# Reshaping an antibody around an arginine-bearing loop

An arginine projected from a loop at the centre of this site, on an HTH gntR-type domain-containing protein from Nonomuraea. The binder facing it was an antibody Fv.

Target: MSGRGTFVGPEDVPRVSRTVRPYERIAADIAQRIRAGELRPDFPIPSETTLMQQYDVAKGTVRRAVALLRGQGWVFTVEKRGSYVSQSEDWPEG

Starting Fv: VH: QVQLVQSGSELKKPGASVKVSCKASEYTFKNFAMNWVKQAPGQGFEWMGWITNYKGKPTYAQGFTGRFVFSLDTSVSTAYLQISSLKAEDTATYYCANLPSPSKNYWGQGTTVTVSS VL: DVVMTQTPPSLPVNPGEPASISCRSSQSVDPDDPDGYLHWYLQKPGQSPQLLIYKISNRASGVPDRFSGSGSGTDFTLKISWVEAEDVGVYFCSQETQNSSTFGGGTKLEIK

Predicted complex (target, then binder):
């Protein structure tokens, strides 16, 4: 996991040791489920409601986790159908 | 390519236990789940559930939540199916299967367990 | 809770003749909004199953083009344009979701 910041002024505090935010932990856990084969390419990830229940978090936290997964290449979104696991060749290394 | 080699067939008495092994030929188990499938004689297939490297917890299909235990030994690339308190209805061929996507399947050769008095 | 019903249960065919196998699902299999994907398998005598057709109509690697799949909704068909001796075995349809698979009862194809 990585965070970034800038180093200037009172409003630009230095980057400190990372704190893993809830949505980052959830995204990492979902990525692990994908890598392990529990969530497979061409199938959807669990619904927002299901993810809220599985991780005991609010909808906004789930949405941020899914957005992170999408930006990383783990999932893609099909309008009105939800988010689907990307082909394994598209997954981030590591 | 993934090849799955299962342990040999077994003849058991009711009440005994059996442990079926399924060894994958690839030396790293990455990005897959090991599924177990039952085929009773002259019948179709029943998906029993699966186990992955994710937190080591298996998932069991309805009907397979009691006497059936899946496990993995990643150091030897082997999955196990253990069936305890064997009943006559457990007589079947059991397959391990790796089903990474709709277009890719890898099946073991099957292990026949026969439960008779 | 998906139930897959195959017909016929047994299909004797002369070599060179076409064959057709039907599969009906208790729940719709819609490629645009699927609860799961429909596949066809062949289990040859003494062998493990092999994938023939995935997602209704896509032939798996190495499967001859005399095998084709079609259908929509709840009704699906596997066709063999010309049966060969190597085609004997039991054919299964299946519906696969992220977390489960359900199989039809099978159709035994035999050479007459």
């Amino acid at each position: 996991m990585s965070g970034r910041g800038t180093f200037v002024g009172p409003e630009d505090v230095p980057r400190v040791s990372r704190t893993v935010r809830p949505y980052e932990r959830i995204a990492a856990d979902i990525a692990q489920r994908i890598r392990a084969g529990e969530l497979r390419p061409d199938f959807p990830i669990p619904s927002e409601t299901t993810l809220m229940q599985q991780y005991d978090v609010a909808k906004g936290t789930v949405r941020r986790a899914v957005a992170l997964l999408r930006g990383q290449g783990w999932v893609f979104t099909v309008e009105k159908r939800g988010s689907y696991v990307s082909q394994s060749e598209d997954w981030p290394e590591g | 390519q993934v090849q799955l080699v299962q342990s040999g067939s077994e003849l058991k008495k009711p009440g005994a236990s059996v442990k079926v092994s399924c060894k994958a030929s690839e030396y790293t188990f990455k990005n897959f789940a090991m599924n177990w499938v039952k085929q009773a004689p002259g019948q179709g297939f029943e998906w029993m559930g699966w186990i992955t490297n994710y937190k080591g917890k298996p998932t069991y299909a309805q009907g397979f939540t009691g006497r059936f235990v899946f496990s993995l030994d990643t150091s030897v690339s082997t999955a196990y199916l253990q069936i305890s308190s064997l009943k006559a209805e457990d007589t079947a061929t059991y397959y391990c299967a790796n089903l990474p996507s709709p277009s890719k399947n890898y099946w073991g050769q099957g292990t026949t367990v026969t439960v008779s008095s | 809770d998906v139930v897959m019903t195959q017909t016929p249960p047994s299909l004797p065919v002369n070599p060179g003749e076409p064959a057709s196998i039907s599969c009906r699902s208790s729940q719709s299999v819609d490629p645009d909004d699927p609860d799961g994907y429909l596949h066809w398998y062949l289990q040859k005598p003494g062998q493990s199953p092999q994938l023939l057709i995935y997602k209704i109509s896509n032939r798996a690697s190495g499967v001859p083009d005399r095998f084709s799949g079609s259908g929509s909704g709840t009704d699906f068909t596997l066709k063999i344009s010309w049966v060969e001796a190597e085609d004997v075995g039991v054919y299964f349809c299946s519906q696969e979701t992220q977390n489960s698979s359900t199989f039809g009862g099978g159709t035994k194809l035999e050479i007459k």

All structures were computed, and each verdict on binding was a prediction from a modelled interface, not a measurement. Antibody residues are marked heavy or light and numbered sequentially along each chain.

At the outset, that arginine, target R40, formed a salt bridge with light E96 and hydrogen bonds with the backbones of heavy L99, light T97 and light Q98. Each mutant was built on the best design so far, the incumbent, and compared with it.

## CDR-L1 and the target loop

Light D33T+Y37D appeared highly detrimental to predicted binding. Light Y37 had rested against target D42 and F43 and hydrogen-bonded to the D42 backbone, while light D33 had only grazed target R81. The mutant could not be placed reliably, but trading a ring for a carboxylate beside target D42 plausibly cost packing and added repulsion.

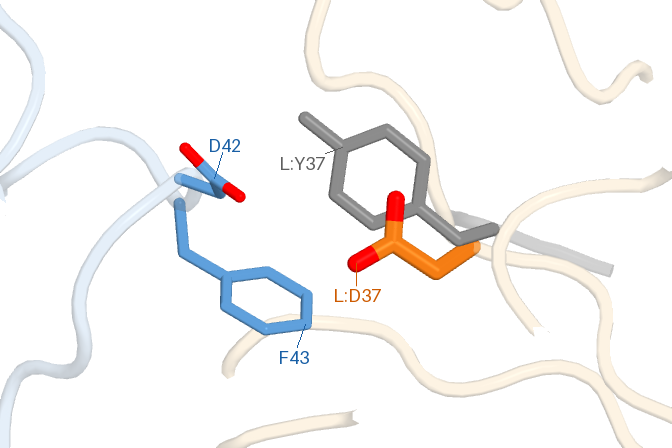
Light Y37D is overlaid on the earlier pose beside target D42 and F43, with the old side chain gray, the new one orange and the target blue. The close-ups each come from a single predicted structure, whose polar contacts are dashed; the text counts only contacts that most of the models share.

The light G36S+Y37F mutant was predicted to gain affinity and became the incumbent. Phenylalanine gave up the hydrogen bond but still lay against target D42 and F43, suggesting that the hydroxyl was dispensable. Light position 36 made no lasting contact before or after. Elsewhere, heavy S101 settled against target P41, and light D33 hydrogen-bonded to target Y84.

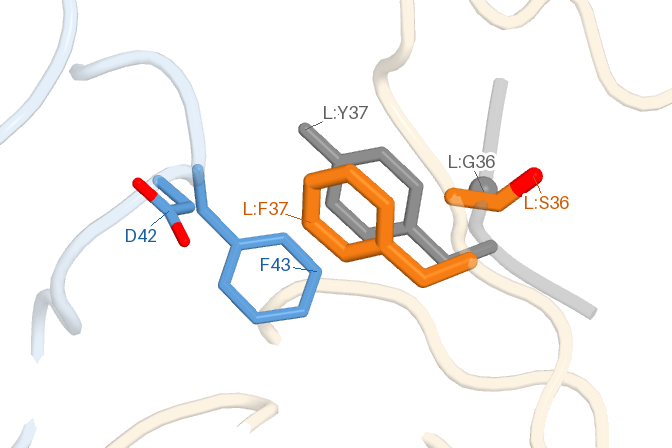
Light G36S+Y37F is shown with target D42 and F43.

## The heavy chain along the target loop

All told, heavy A33I+T52A bound far more weakly in the model. Heavy A33 had sat against target G37, and heavy T52 against target E38. No dependable arrangement emerged for the mutant. Isoleucine may have crowded the close approach to glycine, or alanine may have left the glutamate unsupported.

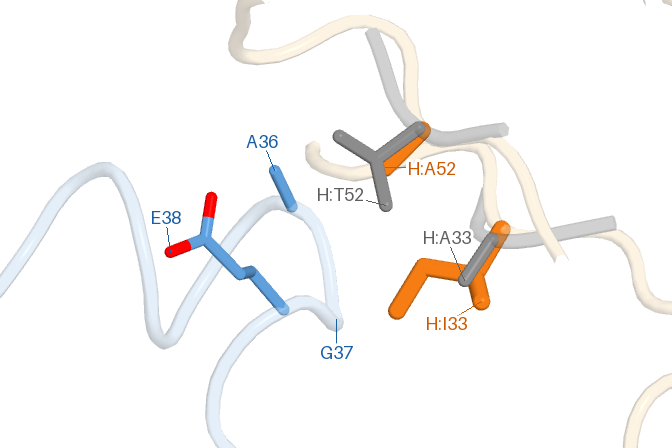
Heavy A33I+T52A is overlaid on the earlier pose near target A36, G37 and E38.

As for heavy P100M + light D35E, predicted binding was about the same, so the incumbent stayed. Methionine, like proline, only skimmed target R40 and P41. The longer acid at light position 35 loosened its contact with target P44, while heavy N53 gained one with target A36. These small shifts may have offset each other.

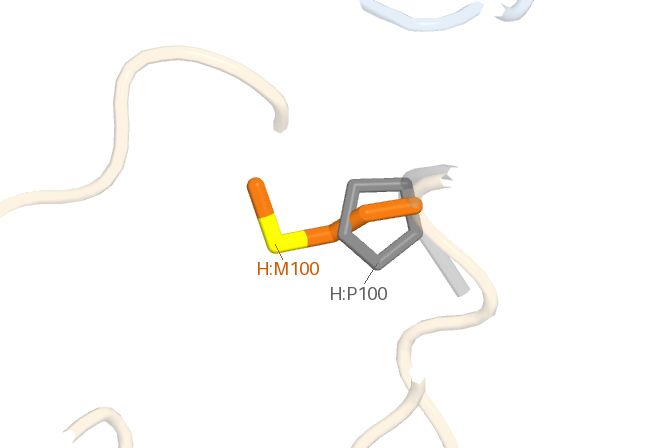
Heavy P100M is shown with no target residue near enough to draw.

The model suggested that heavy W50D+P102H greatly hindered recognition. Aspartate formed a salt bridge with target R40 but surrendered tryptophan's coverage of target G37 and E38. Histidine hydrogen-bonded to target D42 but lost proline's contact with target F43. The backbone bond from heavy L99 to target R40 was among further losses. The new polar pairings apparently could not repay what had been disrupted.

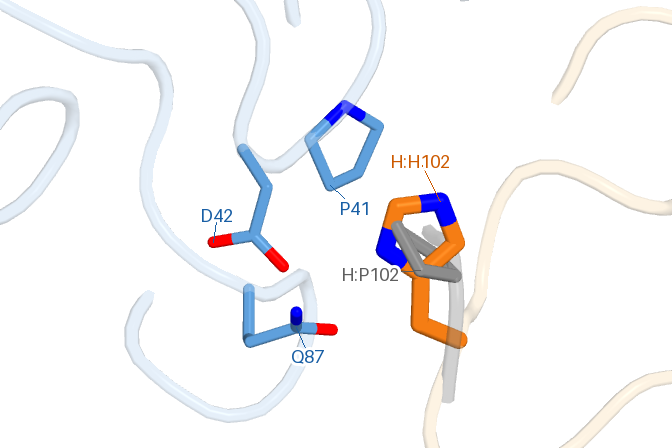
Heavy P102H is shown near target P41, D42 and Q87, with the old binder overlaid on the new pose.

## The flanking helix and strand

Heavy N53S + light D33N was expected to bind more avidly than the incumbent, and replaced it. Serine, like asparagine before it, merely brushed target A36. Light N33 kept the hydrogen bond to target Y84, which a neutral amide can make without a charge, but no longer leaned on target R81. The contacts did not explain the gain.

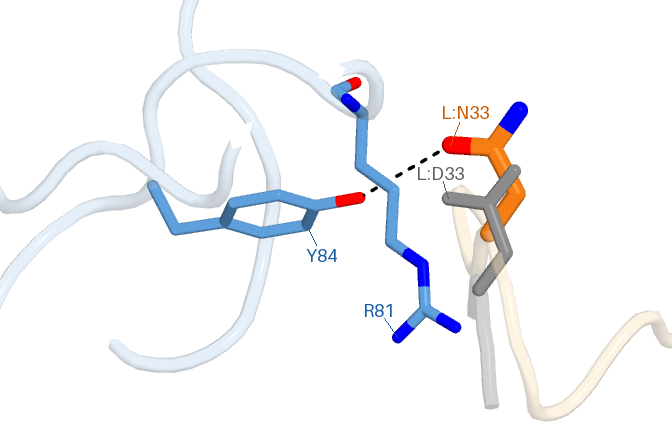
Light D33N is shown with target R81 and Y84.

Heavy N31E+P102Y appeared strongly detrimental to modelled binding. Heavy position 31 remained marginal. Tyrosine at heavy position 102 abandoned target D42 and F43 and scarcely reached target Q87, while heavy L99 again lost its bond to target R40. As with histidine, a bulky ring may not have fitted where compact proline had shaped CDR-H3.

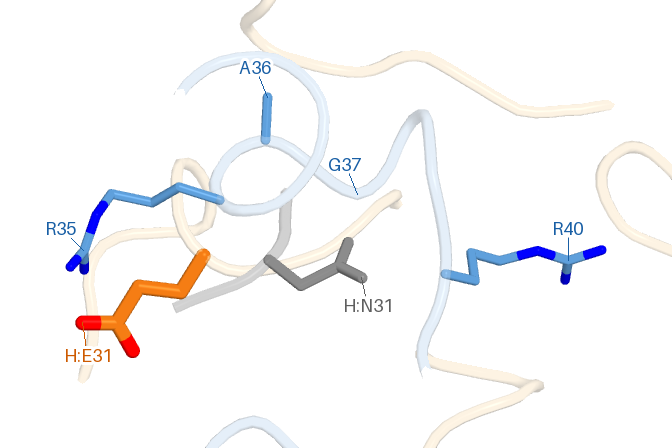
Heavy N31E is shown with target R35, A36, G37 and R40.

The heavy L99K + light P34G mutant gained predicted affinity and was carried forward. Lysine preserved the backbone bond to target R40. Glycine gave up proline's packing against target Y84, but neighbouring light N33 gained a backbone hydrogen bond to that tyrosine. Added flexibility may have let CDR-L1 settle, although neither substitution was tested alone.

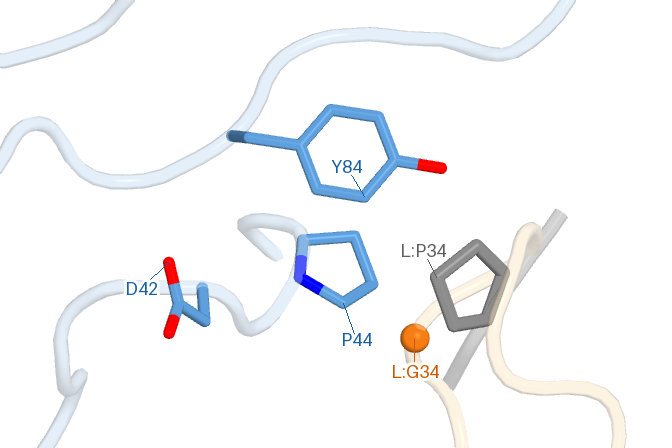
Light P34G is shown with target D42, P44 and Y84.

## The centre of the site and its rim

Overall, light D32N+E96I was computed to bind much more weakly. Light N32 gained a backbone hydrogen bond to target R81. However, light E96 had paired with target R40 and rested on target F43, and isoleucine hardly reached either. Leaving the arginine without its countercharge was the likelier cause.

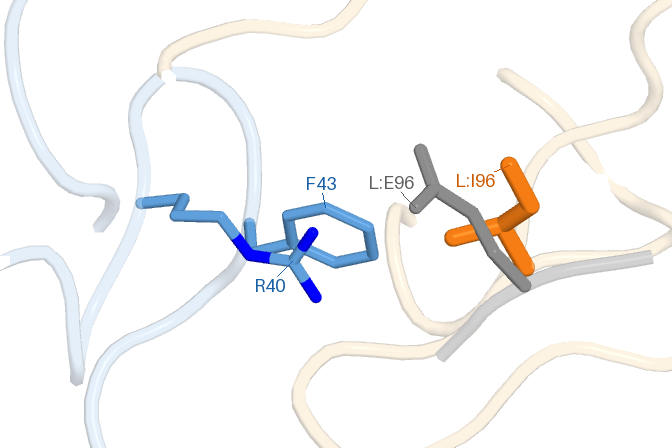
Light E96I is shown with target R40 and F43.

With heavy N31H + light F37L, predicted binding was looser. Histidine stayed against target R35 and added a hydrogen bond to its backbone. Leucine kept contact with target F43 but lost target D42, perhaps because a branched side chain could not span both as a flat ring had. Light N33 also lost its backbone bond to target Y84, and light Q98 its packing against target R40.

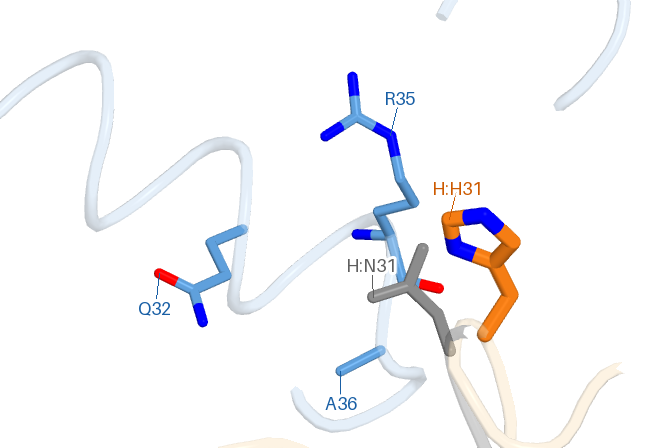
Heavy N31H is shown with target Q32, R35 and A36.

The model suggested that heavy F32L + light D32E left recognition essentially unchanged, and the incumbent stood. Both side chains at heavy position 32 only grazed target A36, while the light-chain glutamate lost faint contacts with target R81 and Y84. Neither position seemed to bear much load.

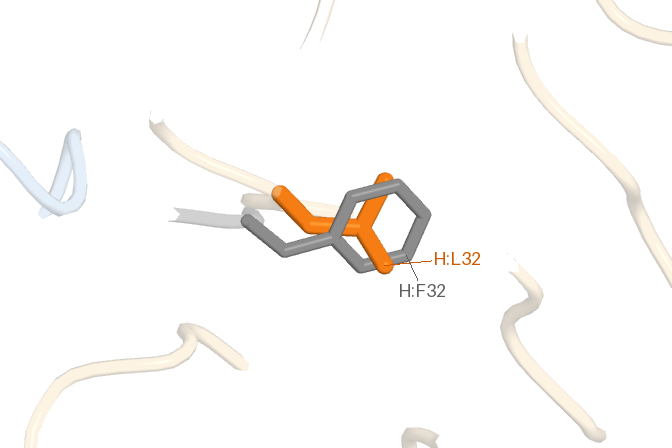
Heavy F32L is shown without target residues, none being within drawing range.

## CDR-H2 and the target helix

Heavy N31L+Y54R was expected to bind far less avidly than the incumbent. Heavy Y54 had hydrogen-bonded to target D29 and lain across target D29, Q32 and R33. Arginine kept much of that packing and formed salt bridges with target D29 and E38, while leucine added a backbone bond to target G37. These contacts did not explain the loss, though exposed salt bridges often return little once the cost of shedding water is paid.

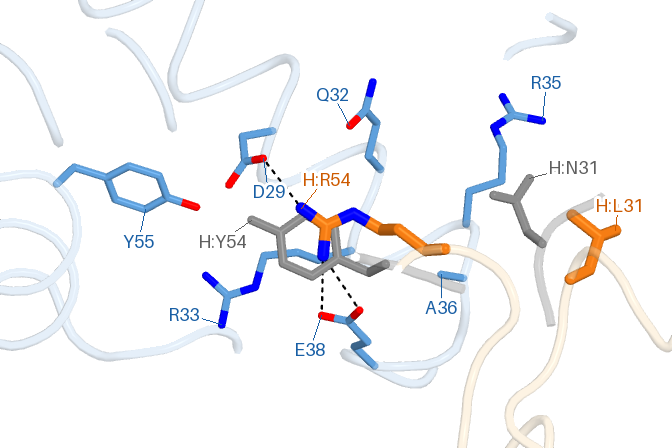
Heavy N31L+Y54R is shown with target residues including D29, Q32, R33, R35 and E38.

Heavy Y54K + light F37E appeared severely detrimental to predicted binding. The mutant had no trustworthy docked structure. It removed one ring from the target helix and another from target D42 and F43, so lost aromatic surface and an acid beside target D42 were both plausible causes.

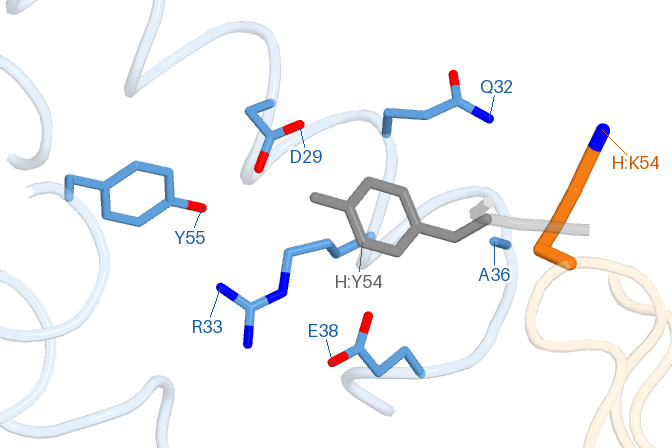
Heavy Y54K is shown with target residues including D29, Q32, R33 and E38.

Heavy Y54E+K99W was predicted to lose affinity. Glutamate touched target Q32 and A36 but let go of target R33 and D29, the latter possibly through charge repulsion. Heavy T52 also parted from target E38. Tryptophan kept the backbone bond to target R40, as leucine and lysine had.

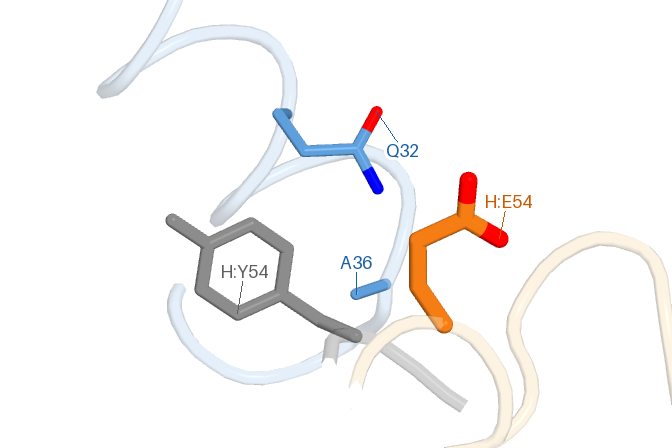
Heavy Y54E is shown near target Q32 and A36, with the old binder overlaid on the new pose.

## CDR-H3 and CDR-L3

All told, heavy P100D + light E96Q bound far more weakly in the model. Glutamine still rested on target F43 but could not form the salt bridge with target R40. Heavy D100 and heavy K104 hydrogen-bonded to target S88, while heavy K99 lost its bond to target R40. Glutamine nearly matches glutamate in shape, which pointed to charge as important, though the CDR-H3 substitution could have shared the blame.

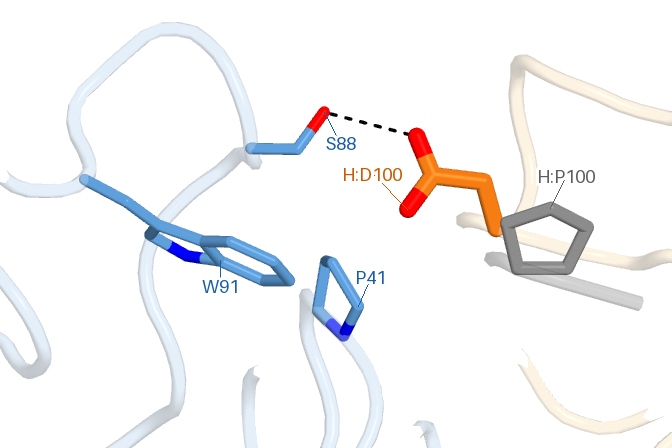
Heavy P100D is shown with target P41, S88 and W91.

## The whole interface

The best design carried heavy N53S+L99K and light D33N+P34G+G36S+Y37F, and was predicted to bind far better than the start, with a confidently modelled interface.

Final Fv: VH: QVQLVQSGSELKKPGASVKVSCKASEYTFKNFAMNWVKQAPGQGFEWMGWITSYKGKPTYAQGFTGRFVFSLDTSVSTAYLQISSLKAEDTATYYCANKPSPSKNYWGQGTTVTVSS VL: DVVMTQTPPSLPVNPGEPASISCRSSQSVDPDNGDSFLHWYLQKPGQSPQLLIYKISNRASGVPDRFSGSGSGTDFTLKISWVEAEDVGVYFCSQETQNSSTFGGGTKLEIK

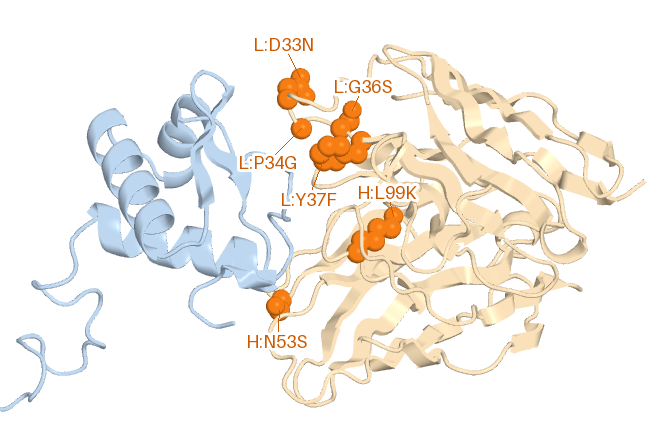
The final complex is shown with the target pale blue, the binder pale orange and the side chains that differ from the start as orange spheres.

Because substitutions came in pairs, the preferences of single positions remained inferences. The predictions favored enclosing target R40 with an acid at light position 96 and backbone hydrogen bonds from heavy position 99 and light positions 97 and 98. Against target D42 and F43, they favored an aromatic ring at light position 37 and compact proline at heavy position 102. They also favored tyrosine at heavy position 54 across the helix, and small heavy A33, broad heavy W50 and heavy T52 along target G37 and E38. Near target Y84, light N33 followed by a flexible glycine fared well.

The predictions disfavored neutralizing light E96, replacing interface rings with charged side chains, and adding bulk at heavy positions 33 or 102. New hydrogen bonds or salt bridges did not rescue predicted binding when those central contacts were lost.